The target is the transcriptional regulator MraZ from unclassified Verrucomicrobiota.

Target sequence: MATRSPNILHGEHRHTLDEKNRLIVPLSLRAKEARELIVVRHPNAYLSVFTPEQFDKLYQSLVEKNKEAKERRSFVFMMNHVARTVPIDTQGRMSLAQAEVEHVGPGREVVFTRGSELSLFEIWNVSRHSAATQNEHDRFRVTLETEGV

Starting minibinder sequence: DRELTLEQQEEVERIVKEILKQGITDEEEIRKILEEKMKNYPGQQDEFLIKLMSLLFDKFMQTGNPQAAIWYHVAYQLYEEQ

Folding the sequences together gives this model.
Amino acid sequence: MATRSPNILHGEHRHTLDEKNRLIVPLSLRAKEARELIVVRHPNAYLSVFTPEQFDKLYQSLVEKNKEAKERRSFVFMMNHVARTVPIDTQGRMSLAQAEVEHVGPGREVVFTRGSELSLFEIWNVSRHSAATQNEHDRFRVTLETEGV
Amino acid sequence: DRELTLEQQEEVERIVKEILKQGITDEEEIRKILEEKMKNYPGQQDEFLIKLMSLLFDKFMQTGNPQAAIWYHVAYQLYEEQ
């Protein structure tokens, strides 16, 4: 009856961007050998973060569904516009680009929370995350059940 | 405040379901449809487009629906023009 929960997020992780726009990625949110993550700017002003493996599977599936010229043009636009590969340095930090910093908004405090079924985690501005809390119960329940895939 | 009300957010959700059923791929026709719907959000056109793009983005990333990507692209162009 009891379902064991492997390595999953136990809530929100508050962090502060340093003066070089870097954030420590907790080991609870990534494989210890991870060297990079894919950061995606979501239109609702947060960042969705994927492993390269998650993103490759998603990317290949999207290529398969977007074969016509108009579809491919819009797919390529979307991916080039919103997604970036971000290395993780030796201290476990990732550097946000200026566009990503501007995307999450003012202030230097962010919250890491478990992502949707497809993403590994999300990065939110603290104030914007507070405003979005009414969906948290459903997101936390779904996130705990899907384990980051 | 310029933020969409809950009722307006629900209307944008209904709009996304409606437009994704239509099968329209012509960008000029999509643009015309979006411009017409934007008239129902006077003073809130940015908020309408952001909500629309958010829903289309999620639908595309979850399902790969090519309609969502095309509508997102045109909506983004309109947003940039604001």

Every structure described here is a computed estimate rather than a measurement, as is every gain, loss or neutral result.

The first trial puts leucine in place of binder Phe60 and is predicted to impair binding. From helix 3, the phenylalanine lies against target Leu62, Asn66, Phe75 and Met78. Leucine keeps only Phe75 and Met78, and the backbone hydrogen bond from binder Gly64 to target Asn66 disappears, suggesting that the smaller side chain underfills the site.

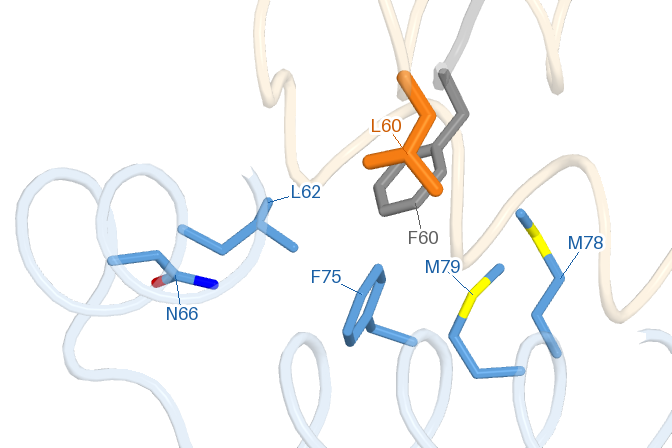
Leucine (orange) in place of binder Phe60 (gray), with target Leu62, Asn66, Phe75 and Met78 in blue. These views use one predicted model apiece and draw its polar contacts as dashes; the text counts only contacts that most of the models share.

With asparagine in place of binder Phe57, the design is far less likely to bind, by the model. The ring, also on helix 3, rests on target Val40, His42, Pro43 and Met78. The variant cannot be placed reliably, plausibly because a short polar amide suits this largely nonpolar surface poorly.

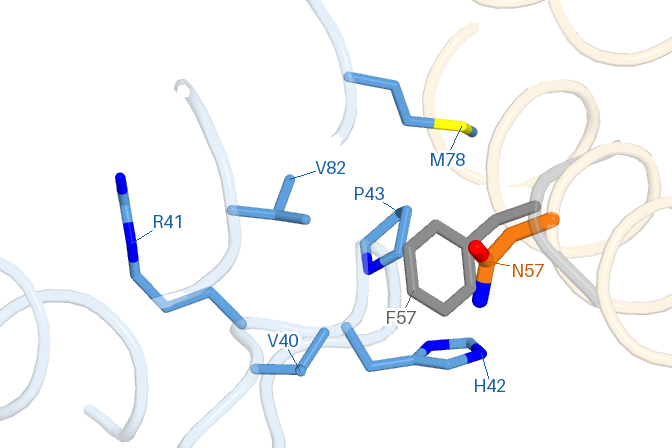
Asparagine in place of binder Phe57, overlaid on the earlier pose, near target Val40, His42, Pro43 and Met78.

Alanine in place of binder Met53 and Thr63, with phenylalanine in place of Tyr76, is computed to be unfavorable. The original residues meet target Pro43, Lys65, and Phe77 with His81, respectively. The new binding geometry is uncertain, and no single change can be blamed.

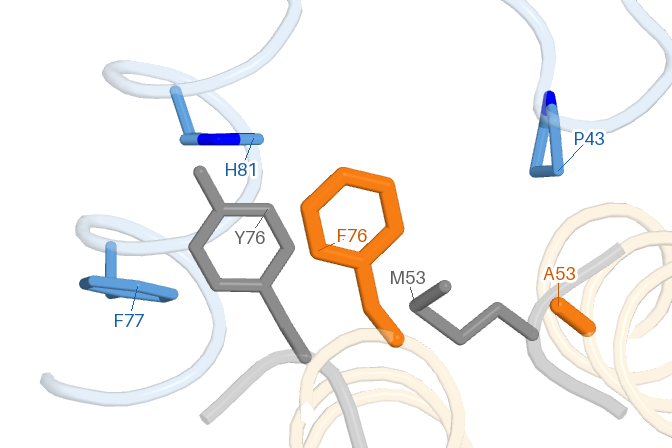
Phenylalanine in place of binder Tyr76 and alanine in place of Met53, with target Pro43, Phe77 and His81.

Isoleucine in place of binder Thr63 is far inferior by the score. Threonine ends helix 3 and hydrogen-bonds through its backbone to target Lys65. Isoleucine has the same backbone, so this contact does not explain why the model finds no dependable pose.

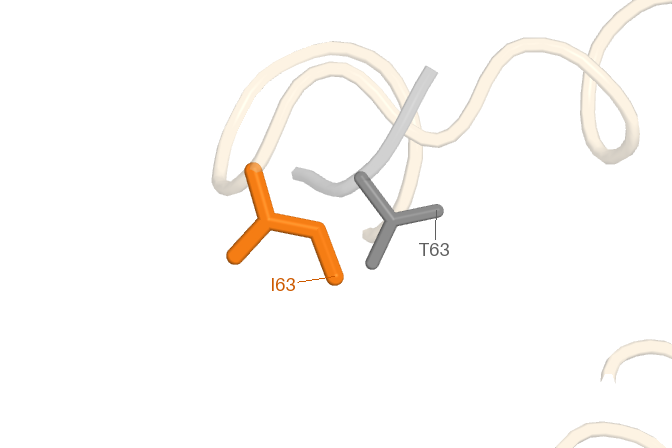
Isoleucine in place of binder Thr63, with no target residue near enough to draw.

The next trial, asparagine in place of binder Ser54, is predicted to impair binding severely. This helix 3 serine only grazes target His42, Pro43 and Asn44. The variant's placement is unresolved, and there may be too little room for the larger amide.

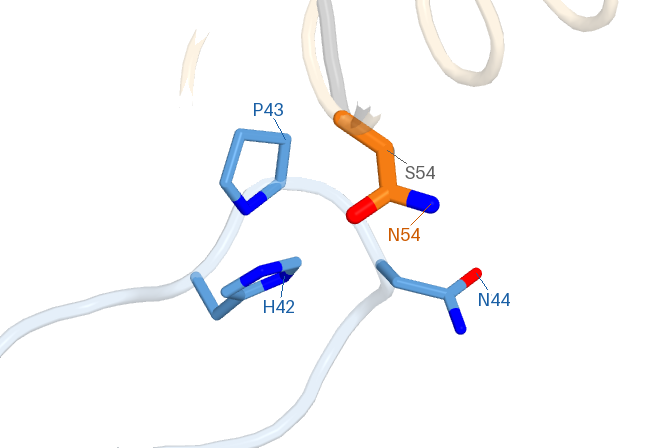
Asparagine in place of binder Ser54, beside target His42, Pro43 and Asn44.

Glutamate in place of binder Tyr76 is computed to be highly unfavorable. The tyrosine extends from helix 4 onto target Phe77 and His81. No reliable complex emerges with glutamate, whose charged end is probably a poor substitute for a ring among aromatic neighbors.

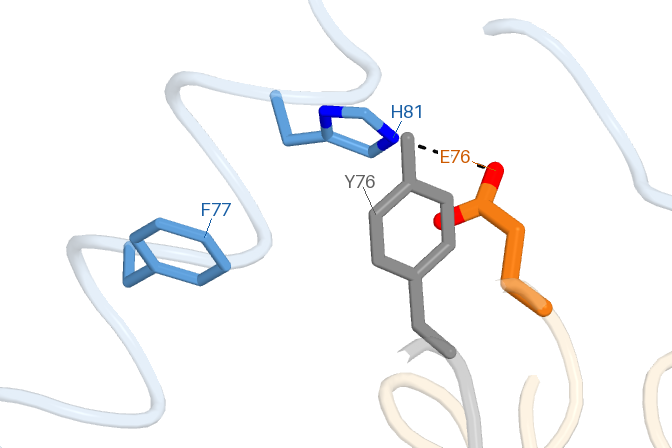
Glutamate in place of binder Tyr76, with target Phe77 and His81.

A design with glutamate in place of binder Phe60, phenylalanine in place of Tyr72 and tyrosine in place of His73 is much less likely to bind, by the model. Originally, Tyr72 contacts target Pro43 and Met78, while His73 contacts target Ser74 and Phe77. The new pose is uncertain. A charge in the hydrophobic site at position 60 is a plausible cause, though it is not tested alone.

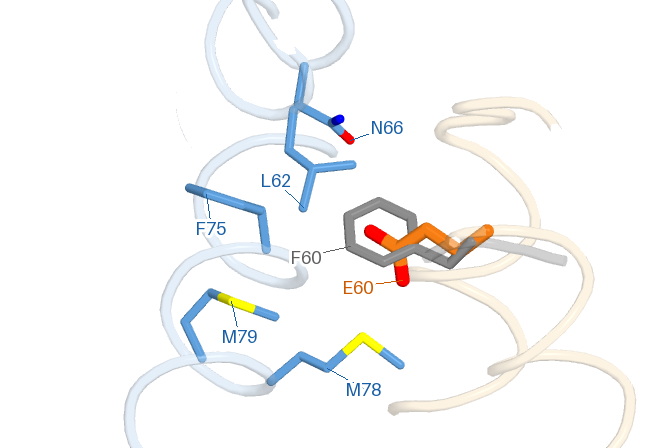
Glutamate in place of binder Phe60, overlaid on the earlier pose, near target Leu62, Phe75 and Met78.

Phenylalanine in place of binder Glu10 is predicted to improve binding, and this design replaces the start as the incumbent. The glutamate, on helix 1, has no lasting target contact, whereas the ring settles against target Arg139 and Val142. Binder Gln9 also gains a hydrogen bond to target Asn135, and binder Ser54 to the backbone of target Asn44. The gain probably comes from extending the interface onto this target helix.

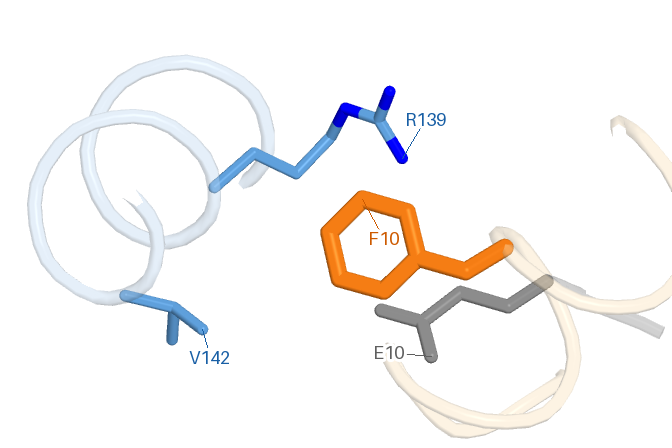
Phenylalanine in place of binder Glu10, with target Arg139 and Val142.

Alanine in place of binder His73 is inferior to the incumbent by the score. It still touches target Phe77 but gives up the histidine's hydrogen bond and packing with target Ser74, and binder Phe60 loses target Asn66. New contacts from binder Met61 and Gln62 apparently do not compensate in this background.

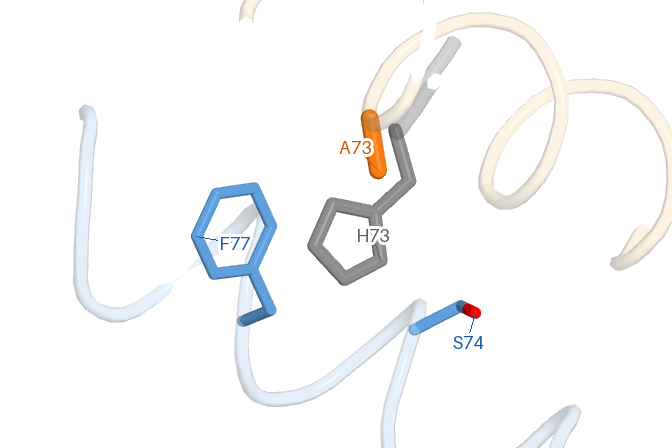
Alanine in place of binder His73, with target Ser74 and Phe77.

Tryptophan in place of binder Asp58, together with tyrosine in place of Pro66, is computed to be strongly unfavorable. The aspartate hydrogen-bonds to target His42, and the proline, at the start of helix 4, sits against target Asn66 and Glu71. Either bulky replacement could account for the lack of a trustworthy pose.

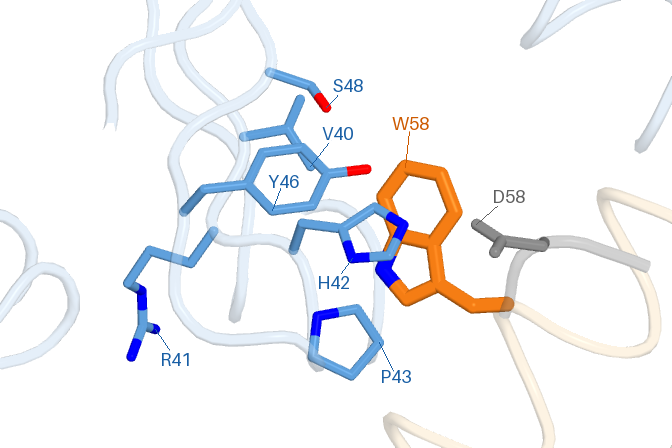
Tryptophan in place of binder Asp58, near target Val40, Arg41, His42 and Pro43.

Threonine in place of binder Phe57 makes the design far less likely to bind, by the model. It reaches target His42 and Met78 but no longer Val40 or Pro43. Binder Tyr72 also loses target Pro43, and the hydrogen bond from binder Ser54 goes. Threonine appears too small to fill the site.

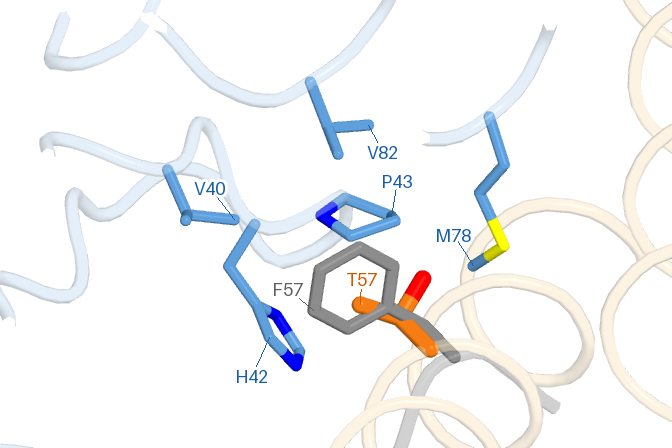
Threonine in place of binder Phe57, with target Val40, His42, Pro43 and Met78.

Methionine in place of binder Phe57 is predicted to impair binding. It preserves the ring's partners, while contacts elsewhere shift both ways: binder Gln9 gains a hydrogen bond to target Arg139, for example, and binder Ser54 loses its bond. The smaller penalty than with threonine or asparagine suggests that hydrophobic bulk helps, with a flat, rigid ring fitting best.

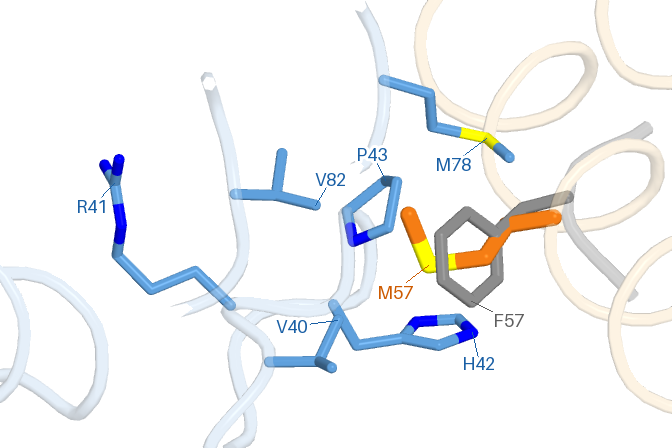
Methionine in place of binder Phe57, with target Val40, His42, Pro43 and Met78.

Leucine in place of binder Phe60, now tried alongside Phe10, is again inferior by the score. This time it holds target Leu62, Phe75 and Met78, but both its own contact and the binder Gly64 hydrogen bond with target Asn66 are again missing. The ring may help seat that target loop.

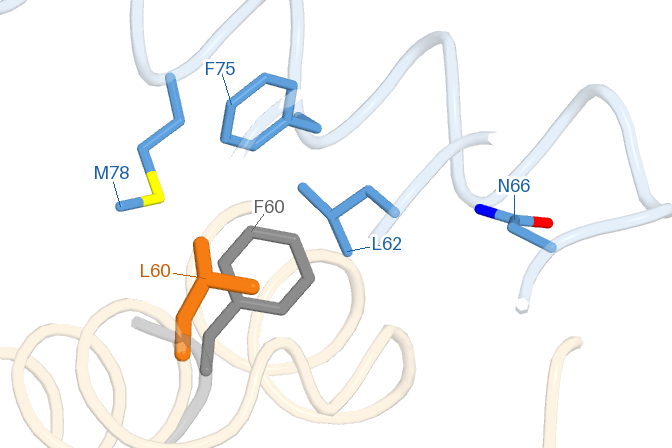
Leucine in place of binder Phe60, with target Leu62, Asn66, Phe75 and Met78.

Alanine in place of binder Ser54 is computed to be favorable and is carried forward. It forfeits the hydrogen bond to the backbone of target Asn44 and only brushes target His42, Pro43 and Asn44, so contacts do not explain the gain. Alanine's small size and preference for helices may matter more than that bond.

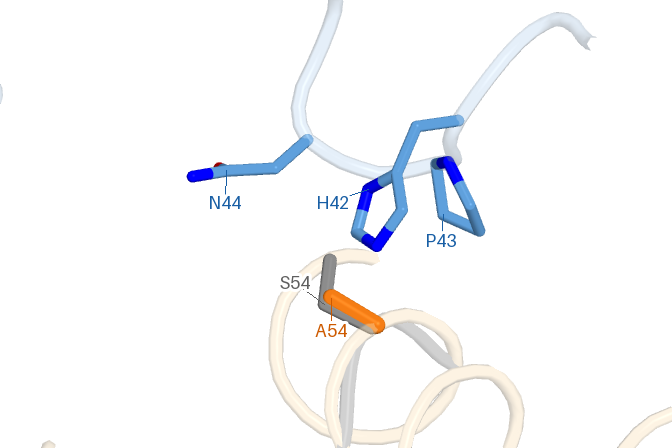
Alanine in place of binder Ser54, beside target His42, Pro43 and Asn44.

Leucine in place of binder Ile50, with serine in place of both Ala69 and His73, leaves predicted binding about the same, and the incumbent stays. Position 50 remains at the fringe of target Pro43, and position 69 remains against target Ser74. Binder Ser73 keeps target Phe77 but loses Ser74, with no evident net cost in this combination.

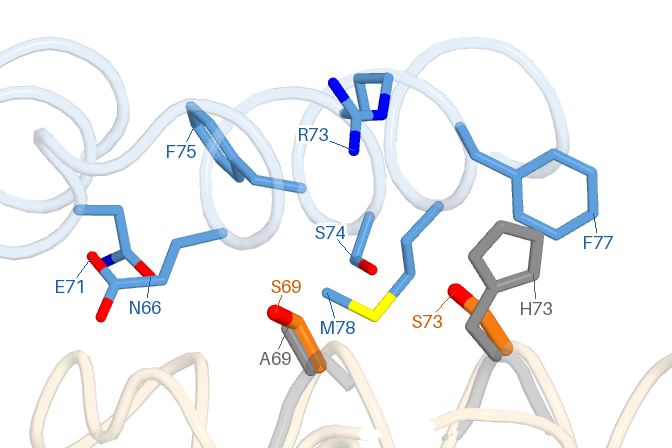
Serine in place of binder Ala69 and His73, near target Ser74, Phe77 and Met78.

Glutamate in place of binder Phe10 and isoleucine in place of Phe57 are together predicted to impair binding greatly. The pair removes the ring on target Arg139 and Val142 and the ring beside target Pro43 and Met78. No convincing pose remains, and both changes may contribute.

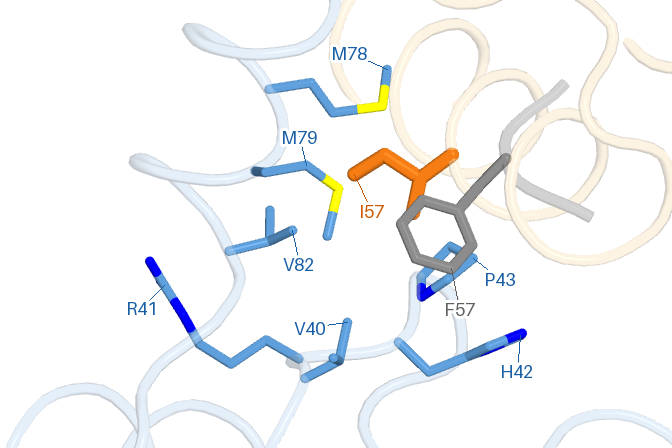
Isoleucine in place of binder Phe57, near target Val40, His42, Pro43 and Met78.

With isoleucine in place of binder Leu6, leucine in place of Gln62 and glycine in place of Ala69, the design is more likely to bind, by the model, and becomes the incumbent. Position 6 extends its contact from target Asp138 to include Arg139 and Val142. Binder Leu62 presses against target Leu118, which glutamine scarcely reached, while the glycine only skims target Ser74 and Met78. Added nonpolar packing is a plausible explanation, but the changes are not separated.

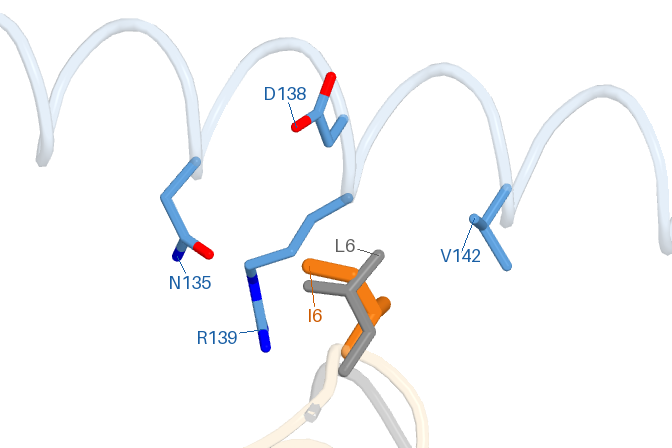
Isoleucine in place of binder Leu6, with target Asp138, Arg139 and Val142.

Valine in place of binder Gln67 plus alanine in place of His73 is about level by the score and is not kept. Neither residue at position 67 engages the target steadily. The alanine loses target Phe77 and the hydrogen bond to target Ser74, while binder Met61 gains target Met79.

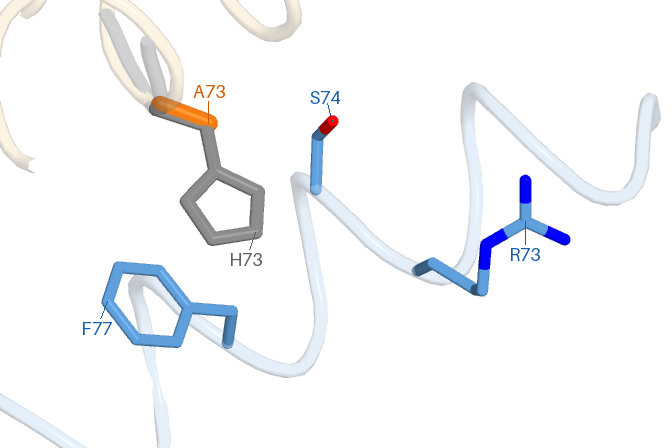
Alanine in place of binder His73, with target Arg73, Ser74 and Phe77.

Serine in place of binder Glu47, paired with alanine in place of His73, is superior by the score and is retained. Position 47 has no persistent target contact before or after. The alanine keeps target Phe77 but loses Ser74, and binder Ile70 loses target Glu71. These contacts do not explain the gain, and since the alanine alone was unfavorable earlier, its effect may depend on the surrounding sequence.

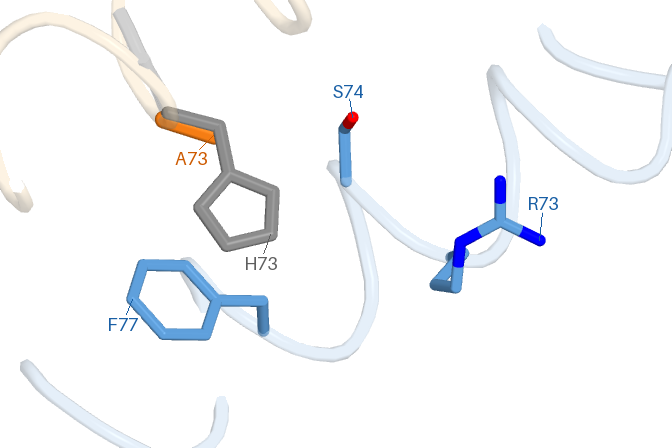
Alanine in place of binder His73, beside target Arg73, Ser74 and Phe77.

This design is the best overall and is far superior to the start by the score, with a confidently modelled interface. It carries Ile6, Phe10, Ser47, Ala54, Leu62, Gly69 and Ala73.

Final sequence: DRELTIEQQFEVERIVKEILKQGITDEEEIRKILEEKMKNYPGQQDSFLIKLMALLFDKFMLTGNPQAGIWYAVAYQLYEEQ

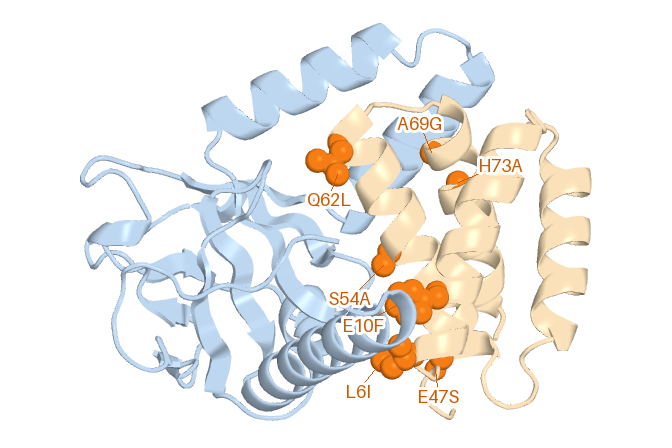
The final complex, with the target pale blue, the binder pale orange and side chains that differ from the start as orange spheres.

Against MraZ, the predictions favor an aromatic core: binder Phe57 on target Val40, His42, Pro43 and Met78, binder Phe60 on target Leu62, Asn66, Phe75 and Met78, and binder Tyr76 on target Phe77 and His81. They also favor phenylalanine at position 10, against target Arg139 and Val142, and a small alanine at 54. Nonpolar Ile6 and Leu62 extend the binder's packing, although they are supported only as part of a combination. The binder's Asp58 hydrogen bond to target His42 persists, whereas position 73 can do without its bond in some backgrounds. The changes to avoid, by the model, are nonaromatic residues at 57 or 60, glutamate at 76, asparagine at 54 and isoleucine at 63.